# Nanobody recognition of an MBL fold metallo-hydrolase

The target is an MBL fold metallo-hydrolase from Jeotgalibaca porci.

Target sequence, possibly a single domain: PFRISFLKTLHPVPCYALEIIEITTGKKLVFTADSGYLADFVSFSKDADVLLADTNFFQGQEGHKVHMTSYEVGNIAKEAKVQKLILTHLPPSGEWEKLLEEAKEAAGDVVVQLAEKDLQIII

Starting nanobody, numbered sequentially along the chain: QVQLVESGGGLVQAGGSLRLSCAASRRDDSINSMAWFRQAPGKEREFVAKIWLRTGYPTYGDSVKGRFTISRDKGKNTVYLQMDSLKPEDTAVYYCAALQITIGPHPRGPNDYWGQGTQVTVSS

A model of the two together, with the target as the first chain:
């Protein structure tokens, strides 16, 4: 069974991030949904096995009230000590390898990858 | 398959220490972390500690922070739980688990593995 908890995000419409815990094993997945940066994401994501994070902007646009940058999500992952960060809601312009490298630089020892069609996570 | 064998349980007086070991029968690179859980009679299973195998990073349940230390032997497929400042409330069967999360276009699993448990009894 799973426990799902919510965190209201920073977004122009009501939007909620999810914390999903597999109760038997304590495995933890966090999905930010759409959000600008919130310091609360660090505690919400603490020790997560997987963090899926809204990464719509390249480094340099920090503080946007709708979406986060590669730098912001990488820092959340590092500070929360997550095992893996998956970048989603990617910039429509492309250049996703640049985005990935920026997030990896900010995330330190956290493994980082891009979301892609048909990617599956089994917990 | 991976089999997990716990050892090191026993009877100890309050304030004492024990070190639990969990040996895996073989290496399985798909295992992300190893963890300890415990269950006392009439209570639900409780998370004790987890260690990520890639980085060695540990996490702990609130009831044991500062008293228990999880560690591993990188070469031996073995995880340890050092339990210090033991209290009667720590009395339980302690279970080792090997935990898997898989990510990819054609993932398999998860195959989580559990030991049979080792009894720890802390007398007052």
């Amino acid at each position: 069974p799973f426990r799902i908890s919510f965190l209201k995000t920073l977004h122009p419409v009501p939007c909620y991030a999810l914390e999903i815990i597999e109760i038997t094993t304590g495995k933890k997945l966090v999905f930010t949904a759409d959000s600008g940066y919130l310091a609360d994401f660090v505690s919400f994501s603490k020790d997560a096995d997987v963090l899926l994070a809204d990464t719509n902007f390249f480094q340099g646009q920090e503080g946007h009230k709708v979406h986060m940058t590669s730098y912001e999500v990488g820092n959340i992952a590092k500070e929360a000590k997550v095992q893996k960060l998956i970048l989603t809601h990617l910039p429509p312009s492309g250049e996703w390898e640049k985005l990935l490298e920026e997030a990896k630089e900010a995330a330190g020892d956290v493994v980082v990858q891009l979301a892609e069609k048909d990617l599956q996570i089994i917990i | 398959q991976v089999q997990l064998v716990e050892s090191g349980g026993g009877l100890v007086q309050a304030g004492g220490s024990l070190r639990l070991s969990c040996a895996a029968s073989r290496r399985d690179d798909s295992i992300n972390s190893m963890a300890w859980f415990r269950q006392a009679p009439g209570k639900e299973r409780e998370f004790v500690a987890k260690i990520w195998l890639r980085t060695g990073y540990p996490t702990y349940g609130d009831s044991v922070k500062g008293r228990f230390t999880i560690s591993r032997d990188k070469g031996k497929n073995t995880v340890y739980l050092q339990m210090d400042s033991l209290k009667p409330e720590d009395t339980a069967v302690y279970y080792c688990a090997a935990l898997q999360i898989t990510i990819g276009p054609h993932p398999r699993g998860p195959n989580d593995y559990w030991g049979q448990g080792t009894q720890v009894t802390v007398s007052s």

Every structure and binding outcome here was computed, and none was measured.

## 1. Positions 110 and 112

Changing CDR3 proline 110 to lysine and aspartate 112 to valine was strongly disfavored by the calculation. Pro110 had rested against target Ile122 and Ile123, while Asp112 had formed a salt bridge with target Lys27. The mutant could not be placed reliably. Adding a charge beside hydrophobic residues and removing an ion pair could each have contributed.

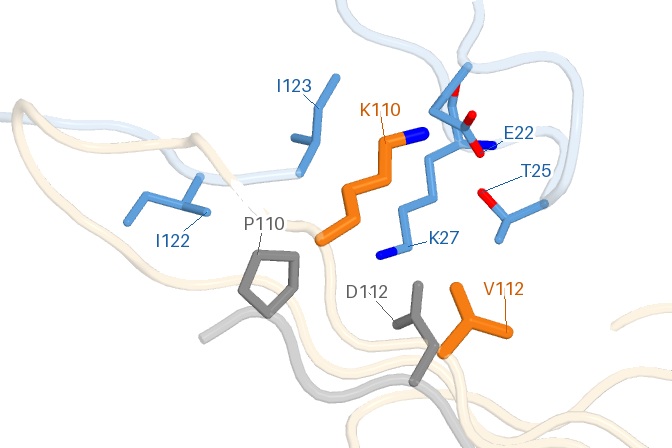
Lys110 and Val112, overlaid on the earlier pose near target Lys27, Ile122 and Ile123, with old side chains gray, new ones orange and target residues blue. Each close-up shows one of several predicted models, with close polar atoms joined by dashes; some don't hold up in repeat predictions, and the text doesn't count them.

## 2. Position 55

With CDR2 threonine 55 changed to asparagine, the mutant came out ahead in the prediction and became the incumbent. Threonine had made no consistent contact, whereas asparagine hydrogen-bonded to target Asp109. Its amide probably reached a carboxylate that the shorter hydroxyl could not.

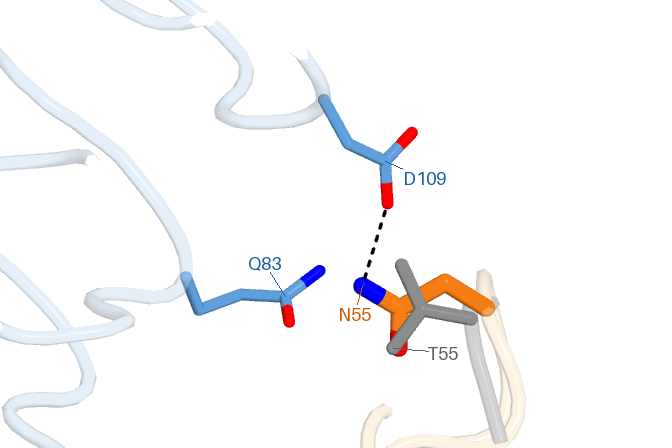
Threonine 55 to asparagine, beside target Gln83 and Asp109.

## 3. Positions 54 and 108

Arginine 54 to tyrosine in CDR2, with arginine 108 to lysine in CDR3, gave a poorer predicted binder. Tyr54 kept contact with target Val111 but lost arginine's salt bridge and backbone hydrogen bond to target Asp109. Hydrogen bonds from binder Asn55 to target Asp109 and binder Tyr57 to target Asp47 also disappeared. Position 108 only grazed target Ile122 either way, making position 54 the likelier cause.

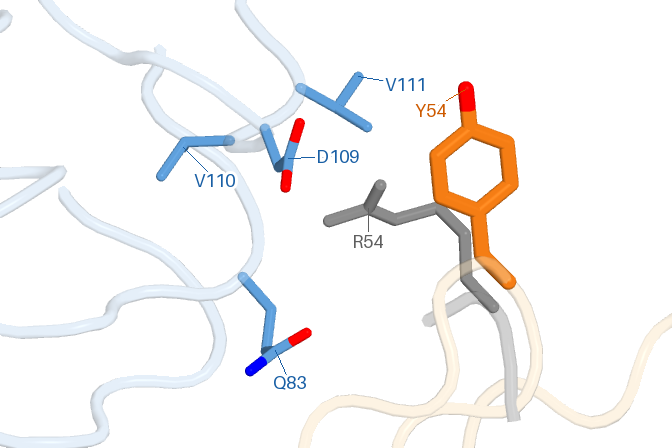
Arginine 54 to tyrosine, near target Gln83, Asp109 and Val111.

## 4. Positions 55 and 109

The binder changes asparagine 55 to serine and glycine 109 to threonine were predicted to be deleterious. Serine, like threonine earlier, apparently fell short of target Asp109. Binder Arg54 also lost its salt bridge there, and Tyr57 its hydrogen bond to target Asp47. Binder position 109, in CDR3, remained marginal to target Ile122, although an effect on loop shape was possible.

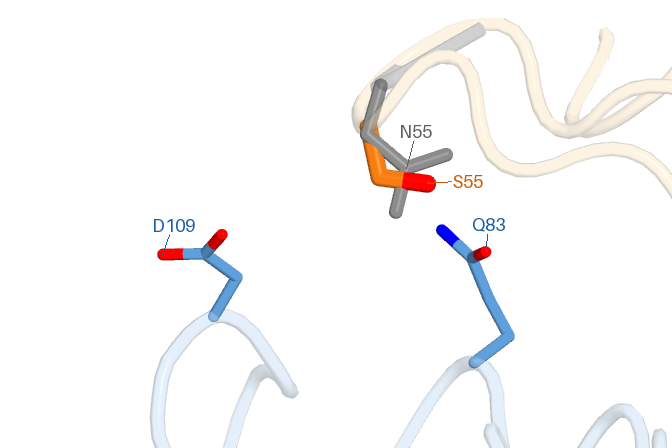
Asparagine 55 to serine, beside target Gln83 and Asp109.

## 5. Positions 109 and 111

The calculation favored glycine 109 to proline with asparagine 111 to glutamine, and this CDR3 mutant became the incumbent. The contacts offered no explanation: binder position 109 still only brushed target Ile122, and position 111 still lacked a regular partner. Proline may have stiffened the loop, but neither change was tested alone.

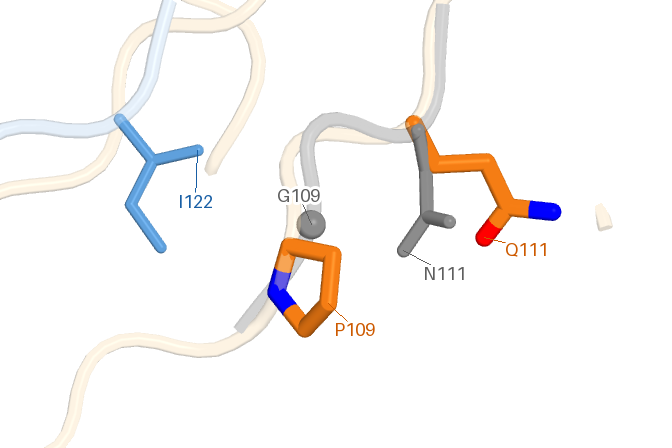
Glycine 109 to proline and asparagine 111 to glutamine, with target Ile122.

## 6. Positions 101 and 102

Isoleucine 101 to valine and threonine 102 to arginine, both in CDR3, were together predicted to be neutral, so the incumbent stayed. The smaller valine retained target Asp49 and Ile123 but no longer met Lys27. Arg102 preserved the main-chain hydrogen bond with target Ile122. Binder Lys50 lost its salt bridge to target Asp49 at no evident net cost.

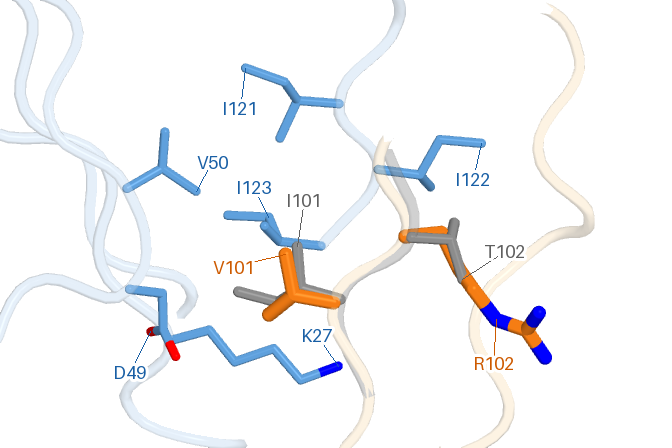
Isoleucine 101 to valine and threonine 102 to arginine, near target Lys27, Asp49, Ile122 and Ile123.

## 7. Positions 57 and 101

Pairing tyrosine 57 to histidine in CDR2 with isoleucine 101 to valine left the prediction essentially level. Histidine kept tyrosine's contact with target Lys81 and added a hydrogen bond to target Asp47, while binder Arg54 lost its salt bridge to target Asp109. Val101 this time retained all of isoleucine's partners, suggesting that either branched hydrocarbon fitted.

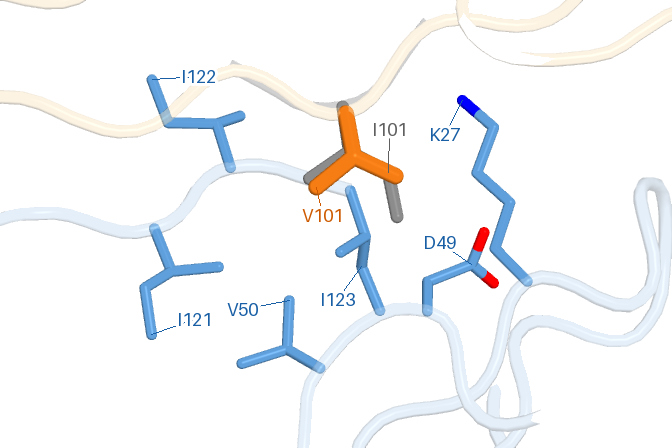
Isoleucine 101 to valine, among target Lys27, Asp49 and Ile123.

## 8. Position 112

Aspartate 112 to glutamine, alone, was computed to be highly unfavorable. The binder's salt bridge to target Lys27 was no longer possible, and no dependable binding arrangement emerged. This isolated position 112 as critical to the prediction, probably through its negative charge, although glutamine was also longer.

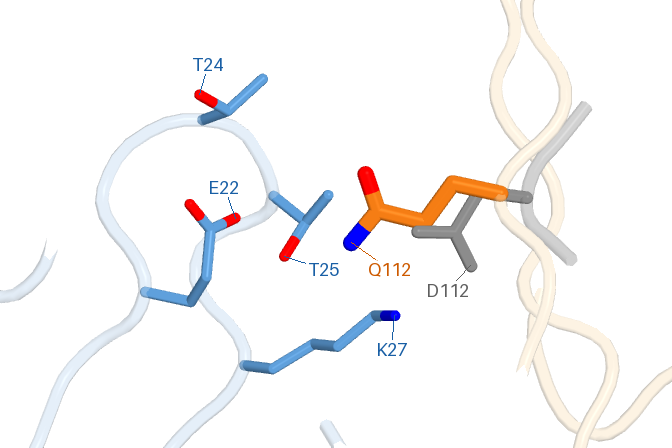
Aspartate 112 to glutamine, overlaid on the earlier pose near target Thr25 and Lys27.

## 9. Position 102

On its own, threonine 102 to arginine was neither favored nor disfavored by the calculation. The hydrogen bond with target Ile122 persisted, although binder Pro105 lost its backbone bond to target Gln120. Position 102 met the target through its main chain, which probably explained its tolerance of so different a side chain.

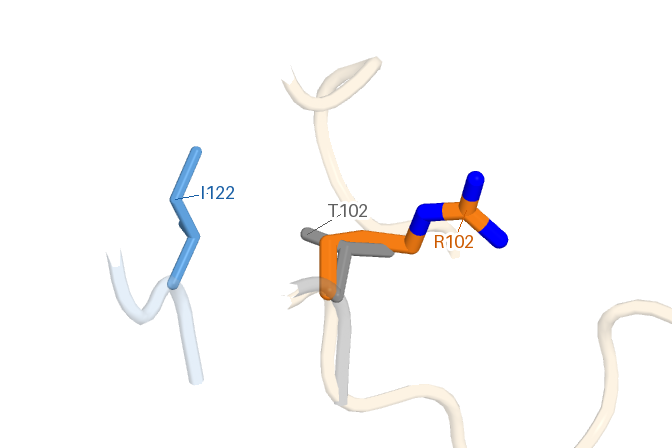
Threonine 102 to arginine, beside target Ile122.

## 10. Positions 57 and 102

Tyrosine 57 to histidine with threonine 102 to arginine also finished about even with the incumbent in the prediction. His57 again bonded to target Asp47 while touching Lys81, and Arg102 kept its backbone pairing. Binder Trp52 gained contact with target Ala48 and a hydrogen bond to Asp49. The extra contacts brought no computed advantage.

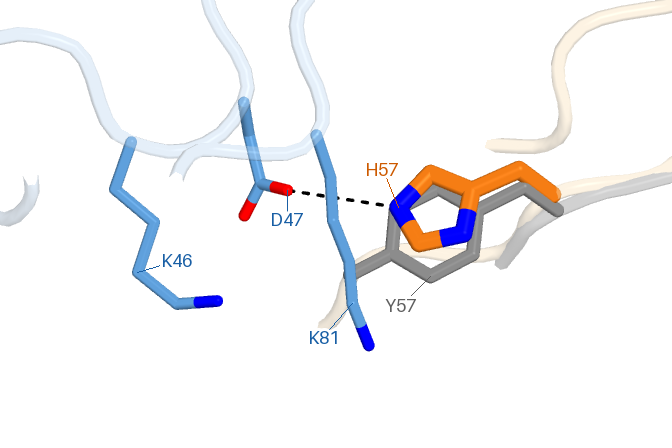
Tyrosine 57 to histidine, near target Lys46, Asp47 and Lys81.

## 11. Positions 52 and 109

Changing CDR2 tryptophan 52 to tyrosine and returning proline 109 to glycine was predicted to be neutral. Tyrosine lay against target Asp49 and Gln83 as tryptophan had, and hydrogen-bonded to Asp49, so another aromatic ring seemed adequate. Binder Tyr57 gained contact with target Asp47, and Pro105 lost its bond to target Gln120. Binder position 109 stayed peripheral, and the result cast doubt on proline as the sole source of mutant 5's gain.

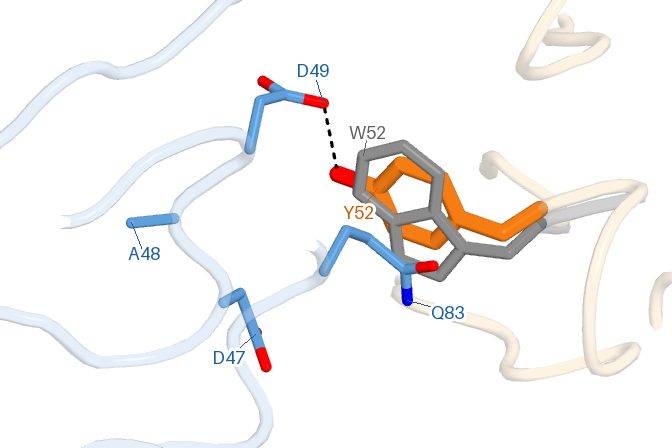
Tryptophan 52 to tyrosine, near target Asp47, Asp49 and Gln83.

## 12. Positions 109 and 112

A mutant carrying proline 109 to glycine and aspartate 112 to asparagine came out behind in the prediction. A hydrogen bond replaced the salt bridge to target Lys27. Binder Gly109 drifted from target Ile122, Pro110 lost target Ile123, and Pro105 lost its bond to target Gln120. Since glycine had been tolerated in mutant 11, the missing charge was the likelier cause. Asparagine, close to aspartate in shape, apparently preserved more than glutamine had.

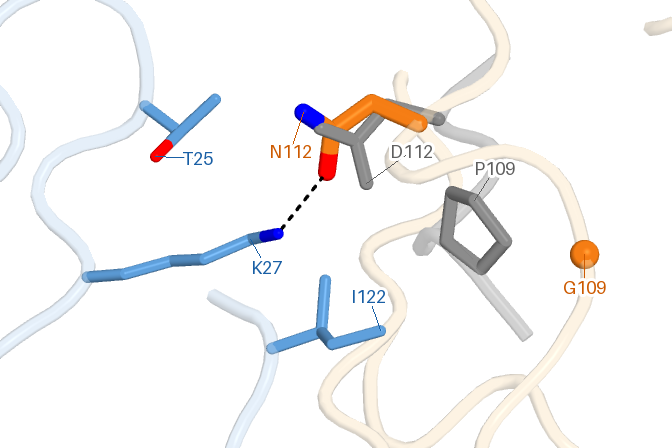
Aspartate 112 to asparagine and proline 109 to glycine, near target Thr25, Lys27 and Ile122.

## 13. Positions 57 and 58

Tyrosine 57 to histidine with proline 58 to threonine gave a better predicted binder, which became the incumbent. His57 bonded to target Asp47 and kept Lys81, while position 58 remained without a consistent contact. Binder Trp52 and Asn55 gained hydrogen bonds to target Asp49 and Gln83, respectively, and Arg54 lost its salt bridge to target Asp109. Histidine had been neutral in other pairings, so replacing proline may have let CDR2 settle differently, though that change was never isolated.

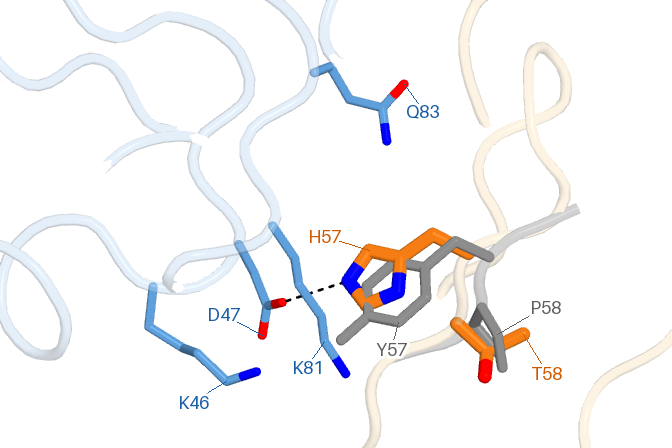
Tyrosine 57 to histidine and proline 58 to threonine, near target Asp47, Lys81 and Gln83.

## 14. Positions 52 and 102

Tryptophan 52 to arginine with threonine 102 to isoleucine fell far behind in the prediction. Tryptophan had contacted target Asp47 and Gln83 and bonded to Asp49. Arginine still touched Gln83 but bonded instead to the backbone of target Asp47, Ala48 and Lys81. Binder Arg54 and Asn55 lost their hydrogen bonds to target Gln83, although Arg54 regained its salt bridge. Ile102 kept the main-chain bond to target Ile122, making the missing ring the stronger suspect.

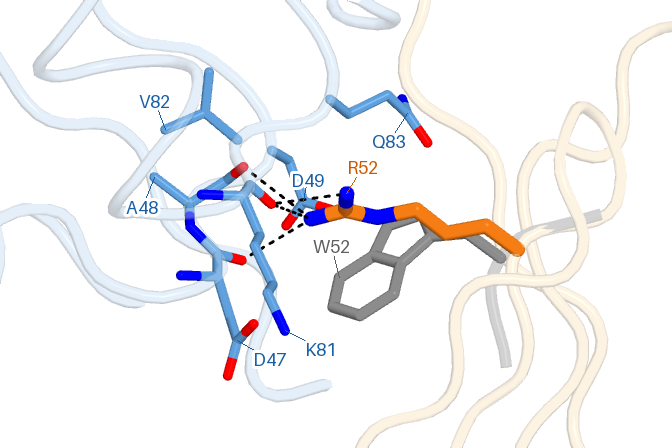
Tryptophan 52 to arginine, among target Asp47, Ala48, Asp49, Lys81 and Gln83.

## 15. Positions 52 and 110

The calculation strongly disfavored tryptophan 52 to threonine with proline 110 to valine. Thr52 touched and hydrogen-bonded to target Gln83 but lost Asp47 and Asp49, and binder Asn55 lost its bond to Gln83. Val110 retained proline's contacts with target Ile122 and Ile123. Loss of the aromatic ring again seemed the likelier cause, though altered CDR3 geometry could not be excluded.

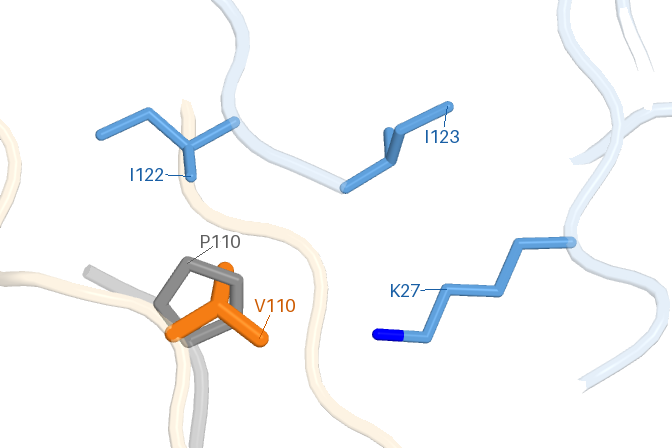
Proline 110 to valine, near target Lys27, Ile122 and Ile123.

## What the target favored

Mutant 13 was the best overall, a far better predicted binder than the start, with a confidently modelled interface. It carried Asn55, His57, Thr58, Pro109 and Gln111.

Final sequence: QVQLVESGGGLVQAGGSLRLSCAASRRDDSINSMAWFRQAPGKEREFVAKIWLRNGHTTYGDSVKGRFTISRDKGKNTVYLQMDSLKPEDTAVYYCAALQITIGPHPRPPQDYWGQGTQVTVSS

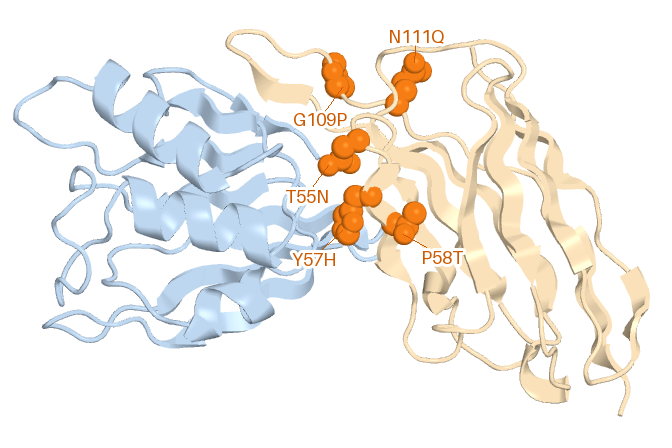
The final complex, with the target pale blue, the binder pale orange and side chains differing from the start as orange spheres.

In CDR3, the predictions favored aspartate at 112 opposite target Lys27. Main-chain bonds from binder residues 102, 104 and 105 engaged the target strand at Gln120 and Ile122, flanked by nonpolar contacts from Ile101, Ile103, Pro107 and Pro110. Valine was tolerated at 101 and arginine at 102, while Ile103 and Pro107 went untested.

In CDR2, the predictions favored an aromatic ring at 52 beside target Asp49 and Gln83, and hydrogen-bond donors, Arg54 and Asn55, facing target Gln83 and Asp109. His57, facing target Asp47 and Lys81, came out ahead only alongside Thr58.

The changes to avoid, by these calculations, were removing the charge at 112 and, on less direct evidence, removing the ring at 52, replacing Arg54 with tyrosine or shortening Asn55.